# Nanobody recognition of an HTH arsR-type domain-containing protein

The target was an HTH arsR-type domain-containing protein.

Target sequence: MNSDKILFKLHAEVCNSMGHPIRLETVHLLKEAELSFSEIAELIGVGKSTLARHLSLMVSNGIIIQRKEGVNVYYKIASPKITTACALMREVLIERLKSNIDIIPNVD

Starting nanobody, numbered sequentially along the chain: EVQLVESGGGLVQPGGSLRLSCAASGSLSSNGRMAWYRQAPGKGRELVAGISSLGITEYADSVKGRFTISRDNAKNTLYLQMNSLRPEDTAVYYCAFVRRDLERGKLITYWGQGTLVTVSS

Modelled complex:
Amino acid sequence: MNSDKILFKLHAEVCNSMGHPIRLETVHLLKEAELSFSEIAELIGVGKSTLARHLSLMVSNGIIIQRKEGVNVYYKIASPKITTACALMREVLIERLKSNIDIIPNVD
Amino acid sequence: EVQLVESGGGLVQPGGSLRLSCAASGSLSSNGRMAWYRQAPGKGRELVAGISSLGITEYADSVKGRFTISRDNAKNTLYLQMNSLRPEDTAVYYCAFVRRDLERGKLITYWGQGTLVTVSS
């Protein structure tokens, strides 16, 4: 078994699990606090069935951790390294857009 | 805190256009979601369009293809471009801002005062 080949495949699957605006915003929202399913849905503004599909993918790939408390479901980021990686990729994008002299709205 | 002031409402003929604005006292680039709601006489308040902190948009089916939500962080302003207006679009339009209150650990919504849009011949 070629461990490097398997690792690259798993790495690609993890990256794919974050490669969607809804999933990226979920990571952004969970940066500071654990949030309920309803809070995430309301802050992003997406339908509950759509959000459930995205969060399920993120849970299965180890990006977020699900916790059930009674009828409520909560999510937190699995590692702060994930939020750091997403933030770094956003910084790279912003730097590239600025060097192309595009008008960029204020970003955090 | 966040204060929201809507403007741009008025009387317009069917098929016309209006652009609503919502000026915020704070930064629109916060982690909050912004939205336009409307309330027609005798009806409840309904979502028209929303935009998340990172730019994900949502539209009510009745306005898809006719209305466009956007925001300008340099001016701290939320916009609603309303094209192809119909009499059914007549309502008071409200700006809303939803964010997590860190001290209370729950969401809080700020509302503007509303701006009237009338679509009639």
């Amino acid at each position: 078994m070629n461990s490097d080949k398997i690792l690259f495949k798993l790495h690609a699957e993890v990256c794919n699990s974050m490669g969607h605006p809804i999933r990226l915003e979920t990571v952004h929202l969970l940066k500071e606090a654990e949030l309920s399913f309803s809070e995430i849905a309301e802050l992003i503004g997406v339908g509950k069935s759509t959000l459930a599909r995205h969060l399920s993918l993120m849970v299965s790939n180890g990006i977020i951790i699900q916790r059930k408390e009674g009828v409520n479901v909560y999510y937190k980021i699995a590692s702060p390294k994930i939020t750091t990686a997403c933030a770094l990729m956003r910084e790279v994008l912003i730097e590239r857009l600025k060097s192309n002299i595009d008008i960029i709205p204020n970003v955090d | 805190e966040v204060q929201l002031v809507e403007s741009g409402g008025g009387l317009v003929q069917p098929g016309g256009s209006l652009r609503l604005s919502c000026a915020a006292s704070g930064s629109l680039s916060s982690n909050g979601r912004m939205a336009w709601y409307r309330q027609a006489p005798g009806k409840g308040r309904e979502l028209v369009a929303g935009i998340s902190s990172l730019g994900i948009t949502e539209y009510a089916d009745s306005v898809k293809g006719r209305f466009t939500i956007s925001r300008d962080n340099a001016k701290n302003t939320l916009y609603l471009q309303m094209n192809s207006l119909r009499p059914e679009d007549t309502a008071v339009y409200y700006c809303a801002f939803v964010r997590r209150d860190l001290e209370r650990g729950k969401l809080i919504t700020y509302w503007g005062q509303g701006t009237l849009v009338t679509v009639s011949s």

All structures and binding effects described here were computed, and none has been tested by experiment.

(1) The starting nanobody was the first reference. R100D/L107V changed its CDR3, where R100 lay against target L35 and formed a salt bridge with E39, while L107 contacted target E39, E42 and L43. The pair was predicted to be highly detrimental to binding. No reliable complex emerged. Aspartate may have been repelled by E39 and valine may have been too short, but their effects could not be separated.

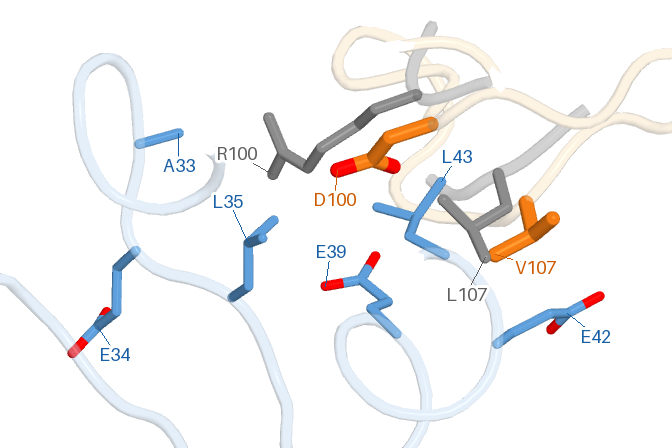
R100D/L107V overlaid on the reference pose near target L35, E39, E42 and L43, with old side chains gray, new ones orange and target residues blue. Throughout, dashed lines are the polar contacts of just the one model drawn; the text counts only contacts that most of the models share.

(2) R99L/K106A replaced basic CDR3 residues that only grazed target L43 and E39, respectively. According to the prediction, the binder became no better or worse at holding the target, and the reference stayed. The new side chains were equally peripheral, suggesting that neither charge had mattered much.

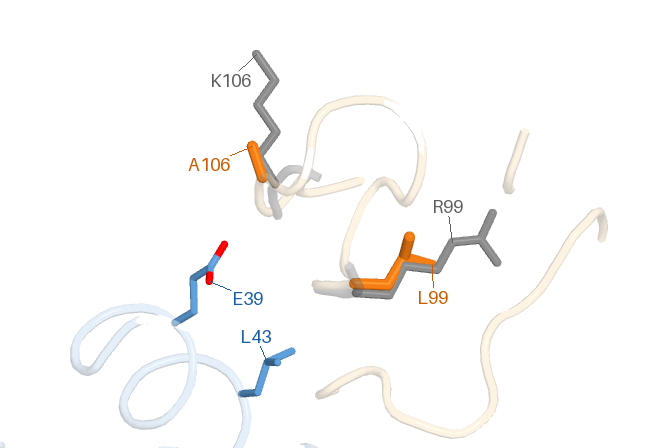
R99L/K106A with target E39 and L43.

(3) S52R/S53T altered CDR2, where both serines hydrogen-bonded to target E25 and S52 also rested on I44. There was reason to expect much weaker binding. The model found no convincing placement for the variant. Although arginine can pair with glutamate, its bulk, or the added methyl of threonine, may have crowded this close approach.

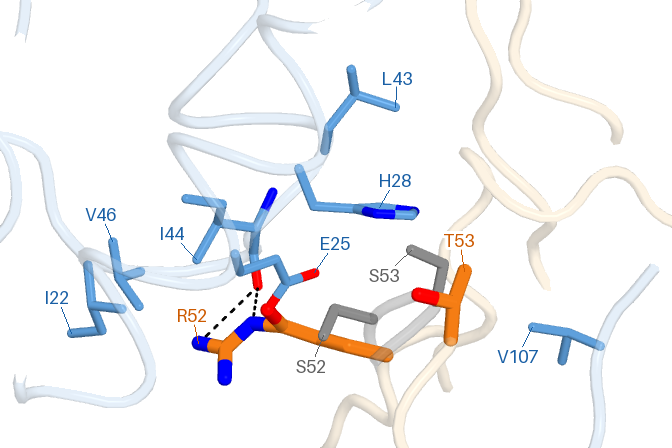
S52R/S53T with target E25, H28 and I44.

(4) I56V/R99S shortened I56 in CDR2, which covered target P21, I22 and I44, and replaced R99, which brushed L43. When these mutations entered the reference, predicted binding fell sharply. The binding geometry became uncertain. Since position 99 had accepted leucine, poorer coverage of the hydrophobic patch by valine was the likelier cause, though serine was not excluded.

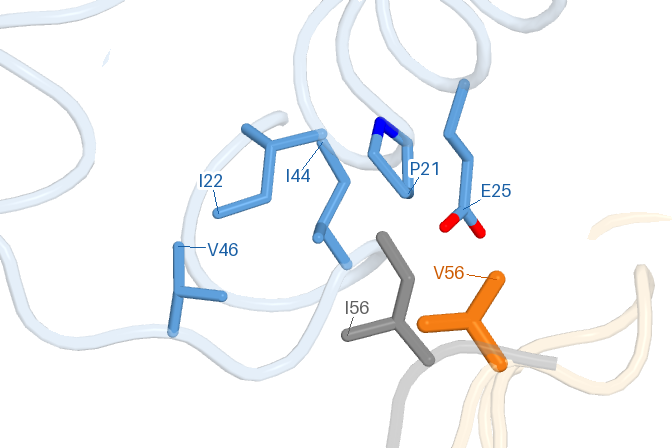
I56V with target P21, I22 and I44.

(5) N31Y/R33F placed aromatic rings in CDR1. N31 had leaned on and hydrogen-bonded to target H28, and R33 had lain across target L43 and G45. The combination was predicted to be very unfavorable for binding. No dependable pose resulted, perhaps because rigid rings could not fit where a small amide and a flexible arginine had been.

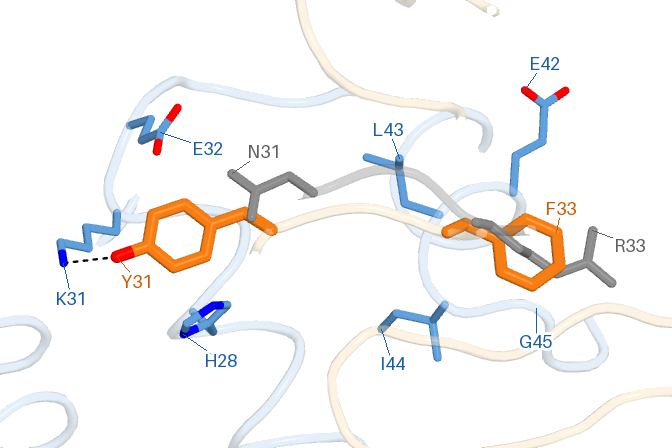
N31Y/R33F with target H28, L43 and G45.

(6) S30V/L107S changed CDR1 residue S30, which had no consistent target contact, and L107, which sat against target E39, E42 and L43. The prediction made this binder far worse at holding the target. Its position could not be settled. A small polar serine probably could not replace the leucine's packing, although V30 may have contributed.

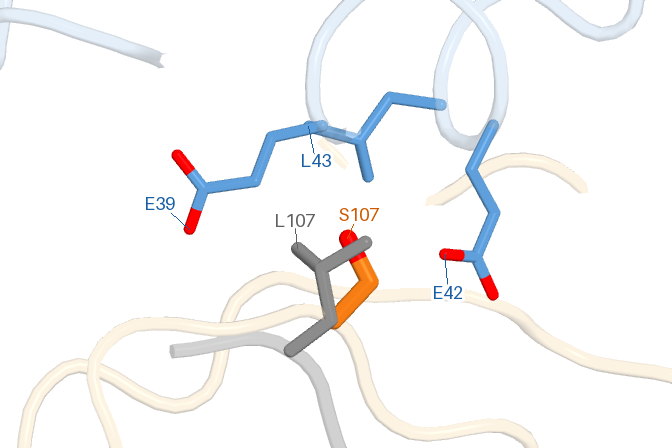
L107S with target E39, E42 and L43.

(7) N31T/V98L replaced N31, the hydrogen-bond partner of target H28, and lengthened V98 in CDR3, which touched target E42. Binding was expected to be stronger, and the variant became the reference. T31 gave up the hydrogen bond but contacted both H28 and L29, while L98 reached L43 as well as E42. The backbone of binder S30 also gained a hydrogen bond to H28. Broader nonpolar contact plausibly explained the gain, which belonged to the pair.

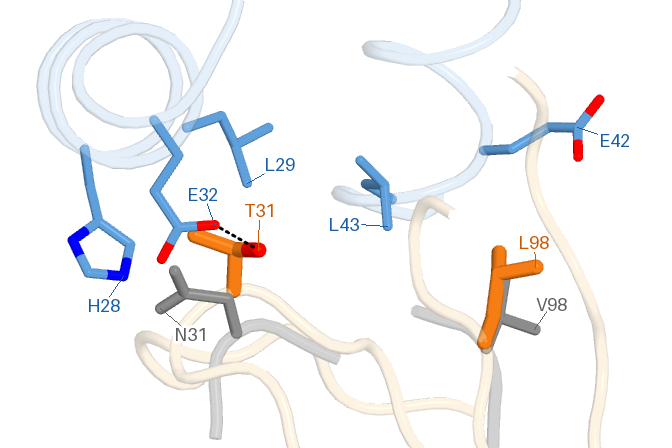
N31T/V98L with target H28, L29, E42 and L43.

(8) S30D/E58N changed S30, now bonded through its backbone to target H28, and E58 in CDR2, which skimmed target G45. With these mutations, modeled binding improved, and both were carried forward. D30 kept the backbone bond and added a salt bridge to target K31, whereas N58 remained marginal. The salt bridge was the likely benefit, though removing a negative charge near a glutamate-rich surface may also have helped.

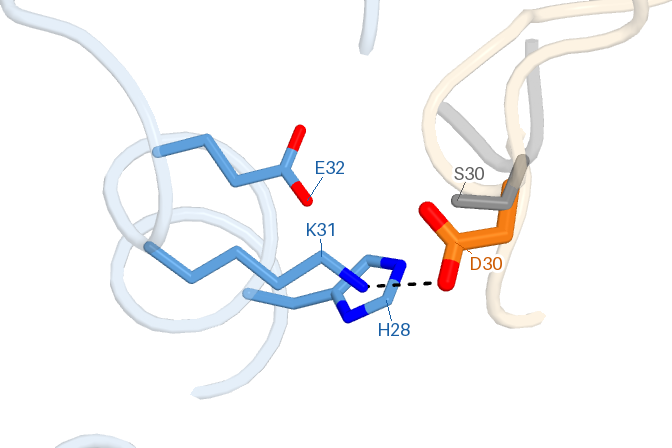
S30D with target H28, K31 and E32.

(9) R33H/S52N replaced R33, which contacted target L43 and G45, and S52, which bonded to target E25 and touched I44. Applied to the reference, the pair was predicted to harm binding severely. No trustworthy complex was obtained. Histidine lacks arginine's reach, and asparagine needs more room than serine, so either could have disturbed the fit.

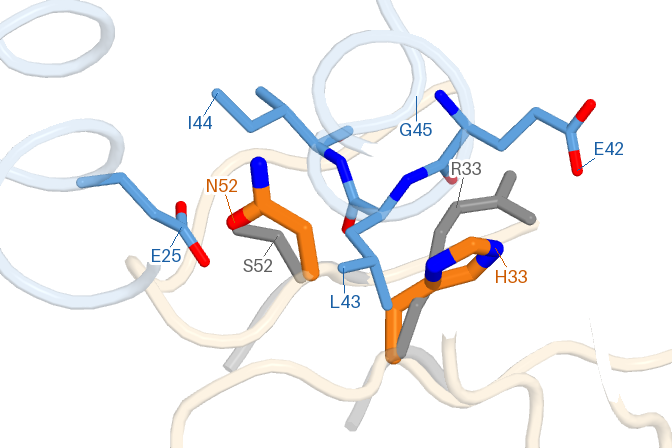
R33H/S52N overlaid on the reference pose near target E25, L43, I44 and G45.

(10) L54N/L98M changed L54 in CDR2, which lay against target E25 and H28 and bonded to E25 through its backbone, and L98, which contacted target E42 and L43. According to the prediction, the binder held the target much less well. N54 preserved the interactions with E25 but lost H28, and M98 kept E42 but lost L43. Leucine's branched, nonpolar shape apparently suited these sites better.

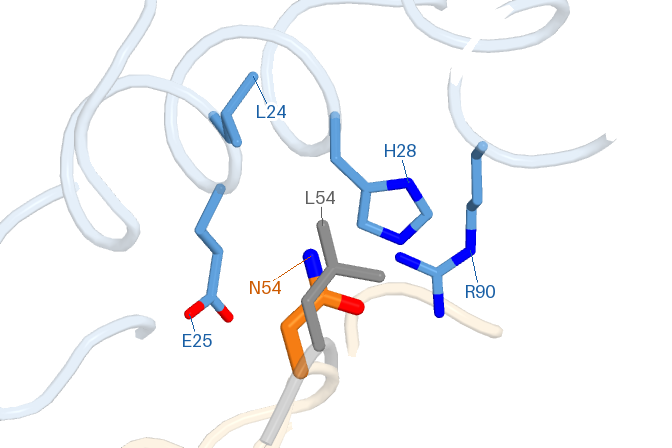
L54N with target L24, E25 and H28.

(11) S53A/R100Y removed the S53 hydroxyl that bonded to target E25 and replaced R100, which contacted target L35 and E39 and formed a salt bridge with the latter. There was reason to expect stronger binding, and this variant became the reference. A53 retained the backbone bond to E25, while Y100 spread over A33, L35 and E39. Neither the hydroxyl nor the salt bridge had been essential, and the ring's wider packing may have outweighed their loss.

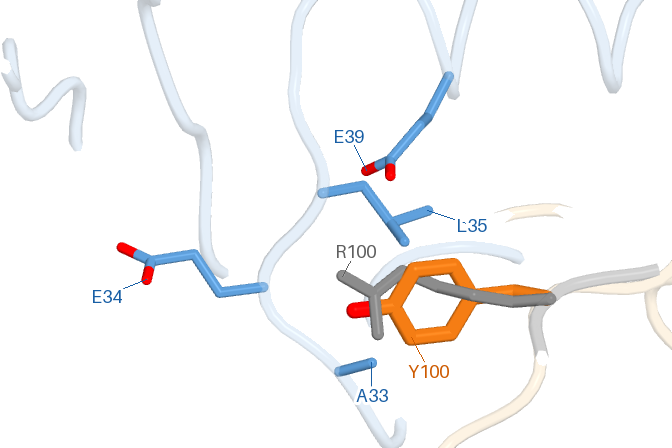
R100Y with target A33, L35 and E39.

(12) T31E/N58F replaced T31, which rested on target H28 and L29, and N58, which scarcely reached target G45. On their introduction, predicted binding weakened greatly. E31 lost the threonine's packing and sat near the like charge of target E32, and the salt bridge from binder D30 to target K31 disappeared. F58 stayed peripheral. Binder R33 gained a hydrogen bond to the backbone of target E42, but this apparently could not offset the repulsion and lost contacts.

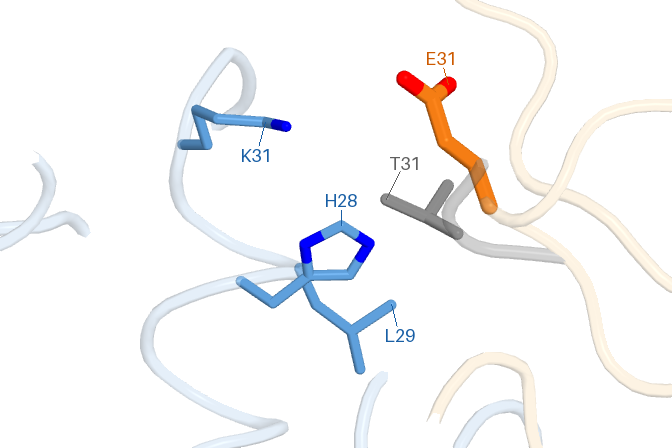
T31E with target H28, L29 and K31.

(13) L54D/Y100H changed L54, which contacted target E25 and H28, and Y100, which covered target A33, L35 and E39. The mutations were predicted to be strongly detrimental to binding. The variant could not be placed with confidence. Aspartate would have put a negative charge beside E25, while histidine offered a smaller, more polar ring than tyrosine.

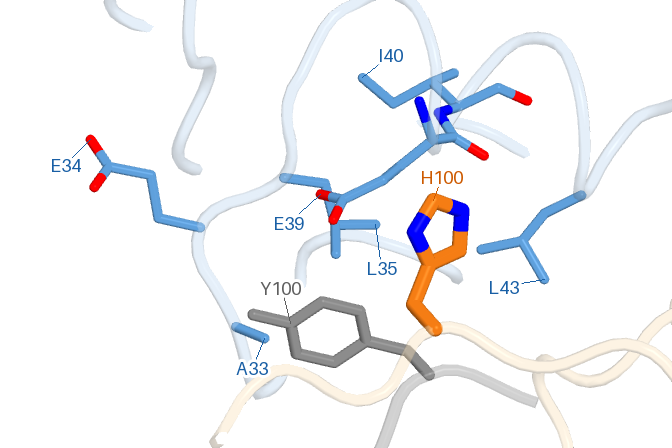
Y100H overlaid on the reference pose near target A33, L35 and E39.

(14) A53D/L107F enlarged A53, whose backbone bonded to target E25, and L107, which touched target E39, E42 and L43. By the prediction, the binder's hold on the target became far poorer. No credible arrangement emerged. Repulsion between D53 and E25 was a plausible cause, possibly compounded by an ill-fitting phenylalanine.

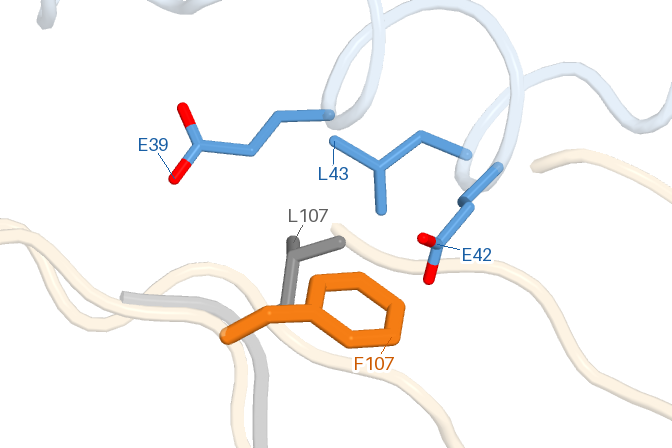
L107F overlaid on the reference pose near target E39, E42 and L43.

(15) R33L/L107A shortened R33, lying along target L43 and G45, and L107, lying against target E39, E42 and L43. Binding was expected to be much weaker. The model gave no firm pose. Both mutations presumably withdrew packing from around L43, and R33L also removed a positive charge near acidic target residues.

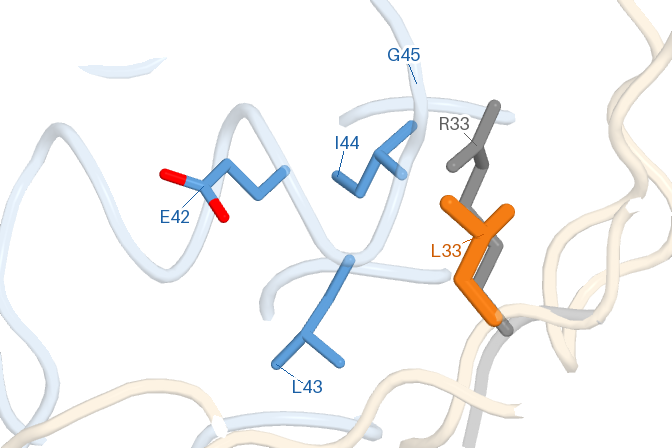
R33L overlaid on the reference pose near target E42, L43 and G45.

(16) D30G/K106E replaced D30, with its backbone bond to target H28 and salt bridge to K31, and reversed the charge of K106, which grazed target E39. When they were introduced, computed binding weakened. G30 lost both interactions and only brushed H28, while E106 remained at the margin. The losses at position 30 seemed the main cause, although a new acid near E39 may have added to them.

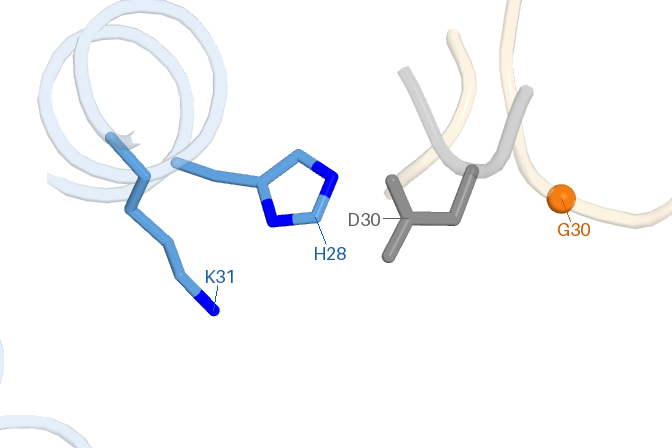
D30G with target H28 and K31.

(17) S52Y/Y100Q exchanged S52, which contacted target E25 and I44, for a large ring, and Y100, which covered target A33, L35 and E39, for a flexible amide. The pair was predicted to impair binding greatly. The complex was left poorly defined. Tyrosine probably overfilled the serine's site, and glutamine may have lacked the flat surface that suited position 100.

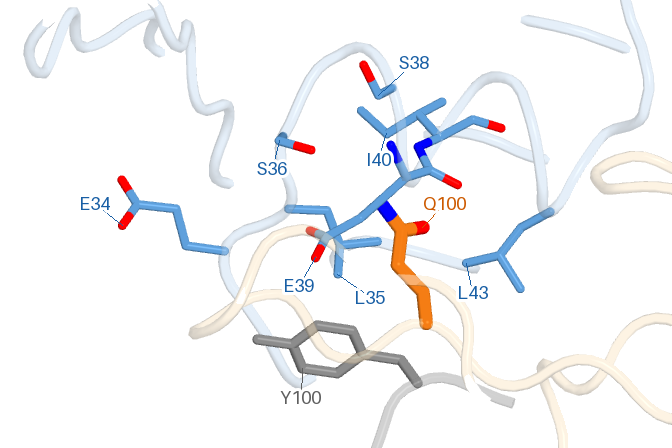
Y100Q overlaid on the reference pose near target L35 and E39.

(18) Y100F/L107F removed the hydroxyl from Y100, which contacted target A33, L35 and E39, and enlarged L107, which contacted target E39, E42 and L43. According to the prediction, the binder became much worse at holding the target. F100 kept only L35, and F107 lost E42. The hydroxyl may have helped seat the tyrosine, or the bulkier F107 may have displaced the loop.

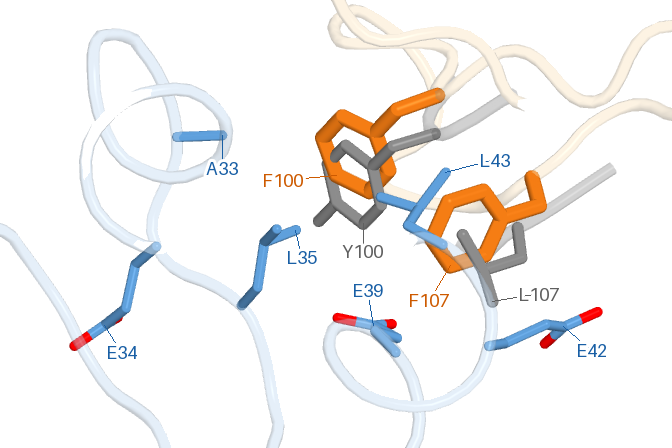
Y100F/L107F with target A33, L35, E39, E42 and L43.

The best design overall was variant 11, carrying S30D/N31T/S53A/E58N/V98L/R100Y. Its interface was modeled with confidence, and it was predicted to bind far better than the starting nanobody.

Final sequence: EVQLVESGGGLVQPGGSLRLSCAASGSLSDTGRMAWYRQAPGKGRELVAGISALGITNYADSVKGRFTISRDNAKNTLYLQMNSLRPEDTAVYYCAFLRYDLERGKLITYWGQGTLVTVSS

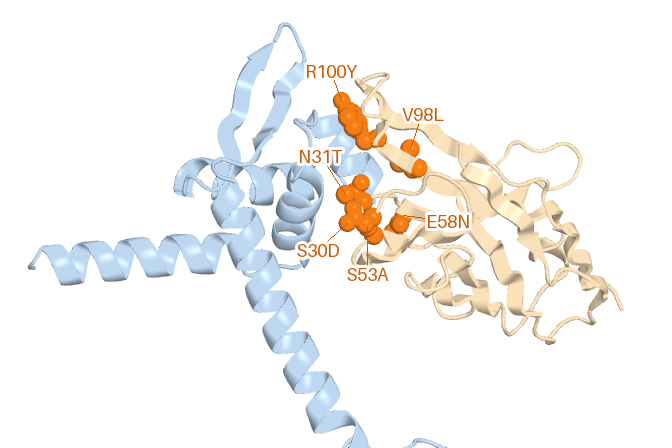
The final complex, with the target pale blue, the binder pale orange and side chains that differ from the start shown as orange spheres.

For this target, the predictions favored well-fitted nonpolar packing with a few polar anchors, though paired mutations left individual contributions uncertain. In CDR1, they favored an aspartate at 30 facing target K31, a compact threonine at 31 against H28 and L29, and a long arginine at 33 across L43 and G45. In CDR2, they favored small residues at 52 and 53 beside target E25, leucine at 54 against E25 and H28, and isoleucine at 56 over P21, I22 and I44. In CDR3, they favored leucines at 98 and 107 around target E42 and L43, and tyrosine at 100 over A33, L35 and E39. Binder positions 58, 99 and 106 contributed little contact.

The predictions disfavored variants with acids at binder positions 31, 53, 54 or 100, all near target glutamates, and those with bulkier residues at 52. Every variant that replaced R33, I56 or L107 also fared poorly. Even on this acidic surface, the models favored close fit over simply adding positive charge.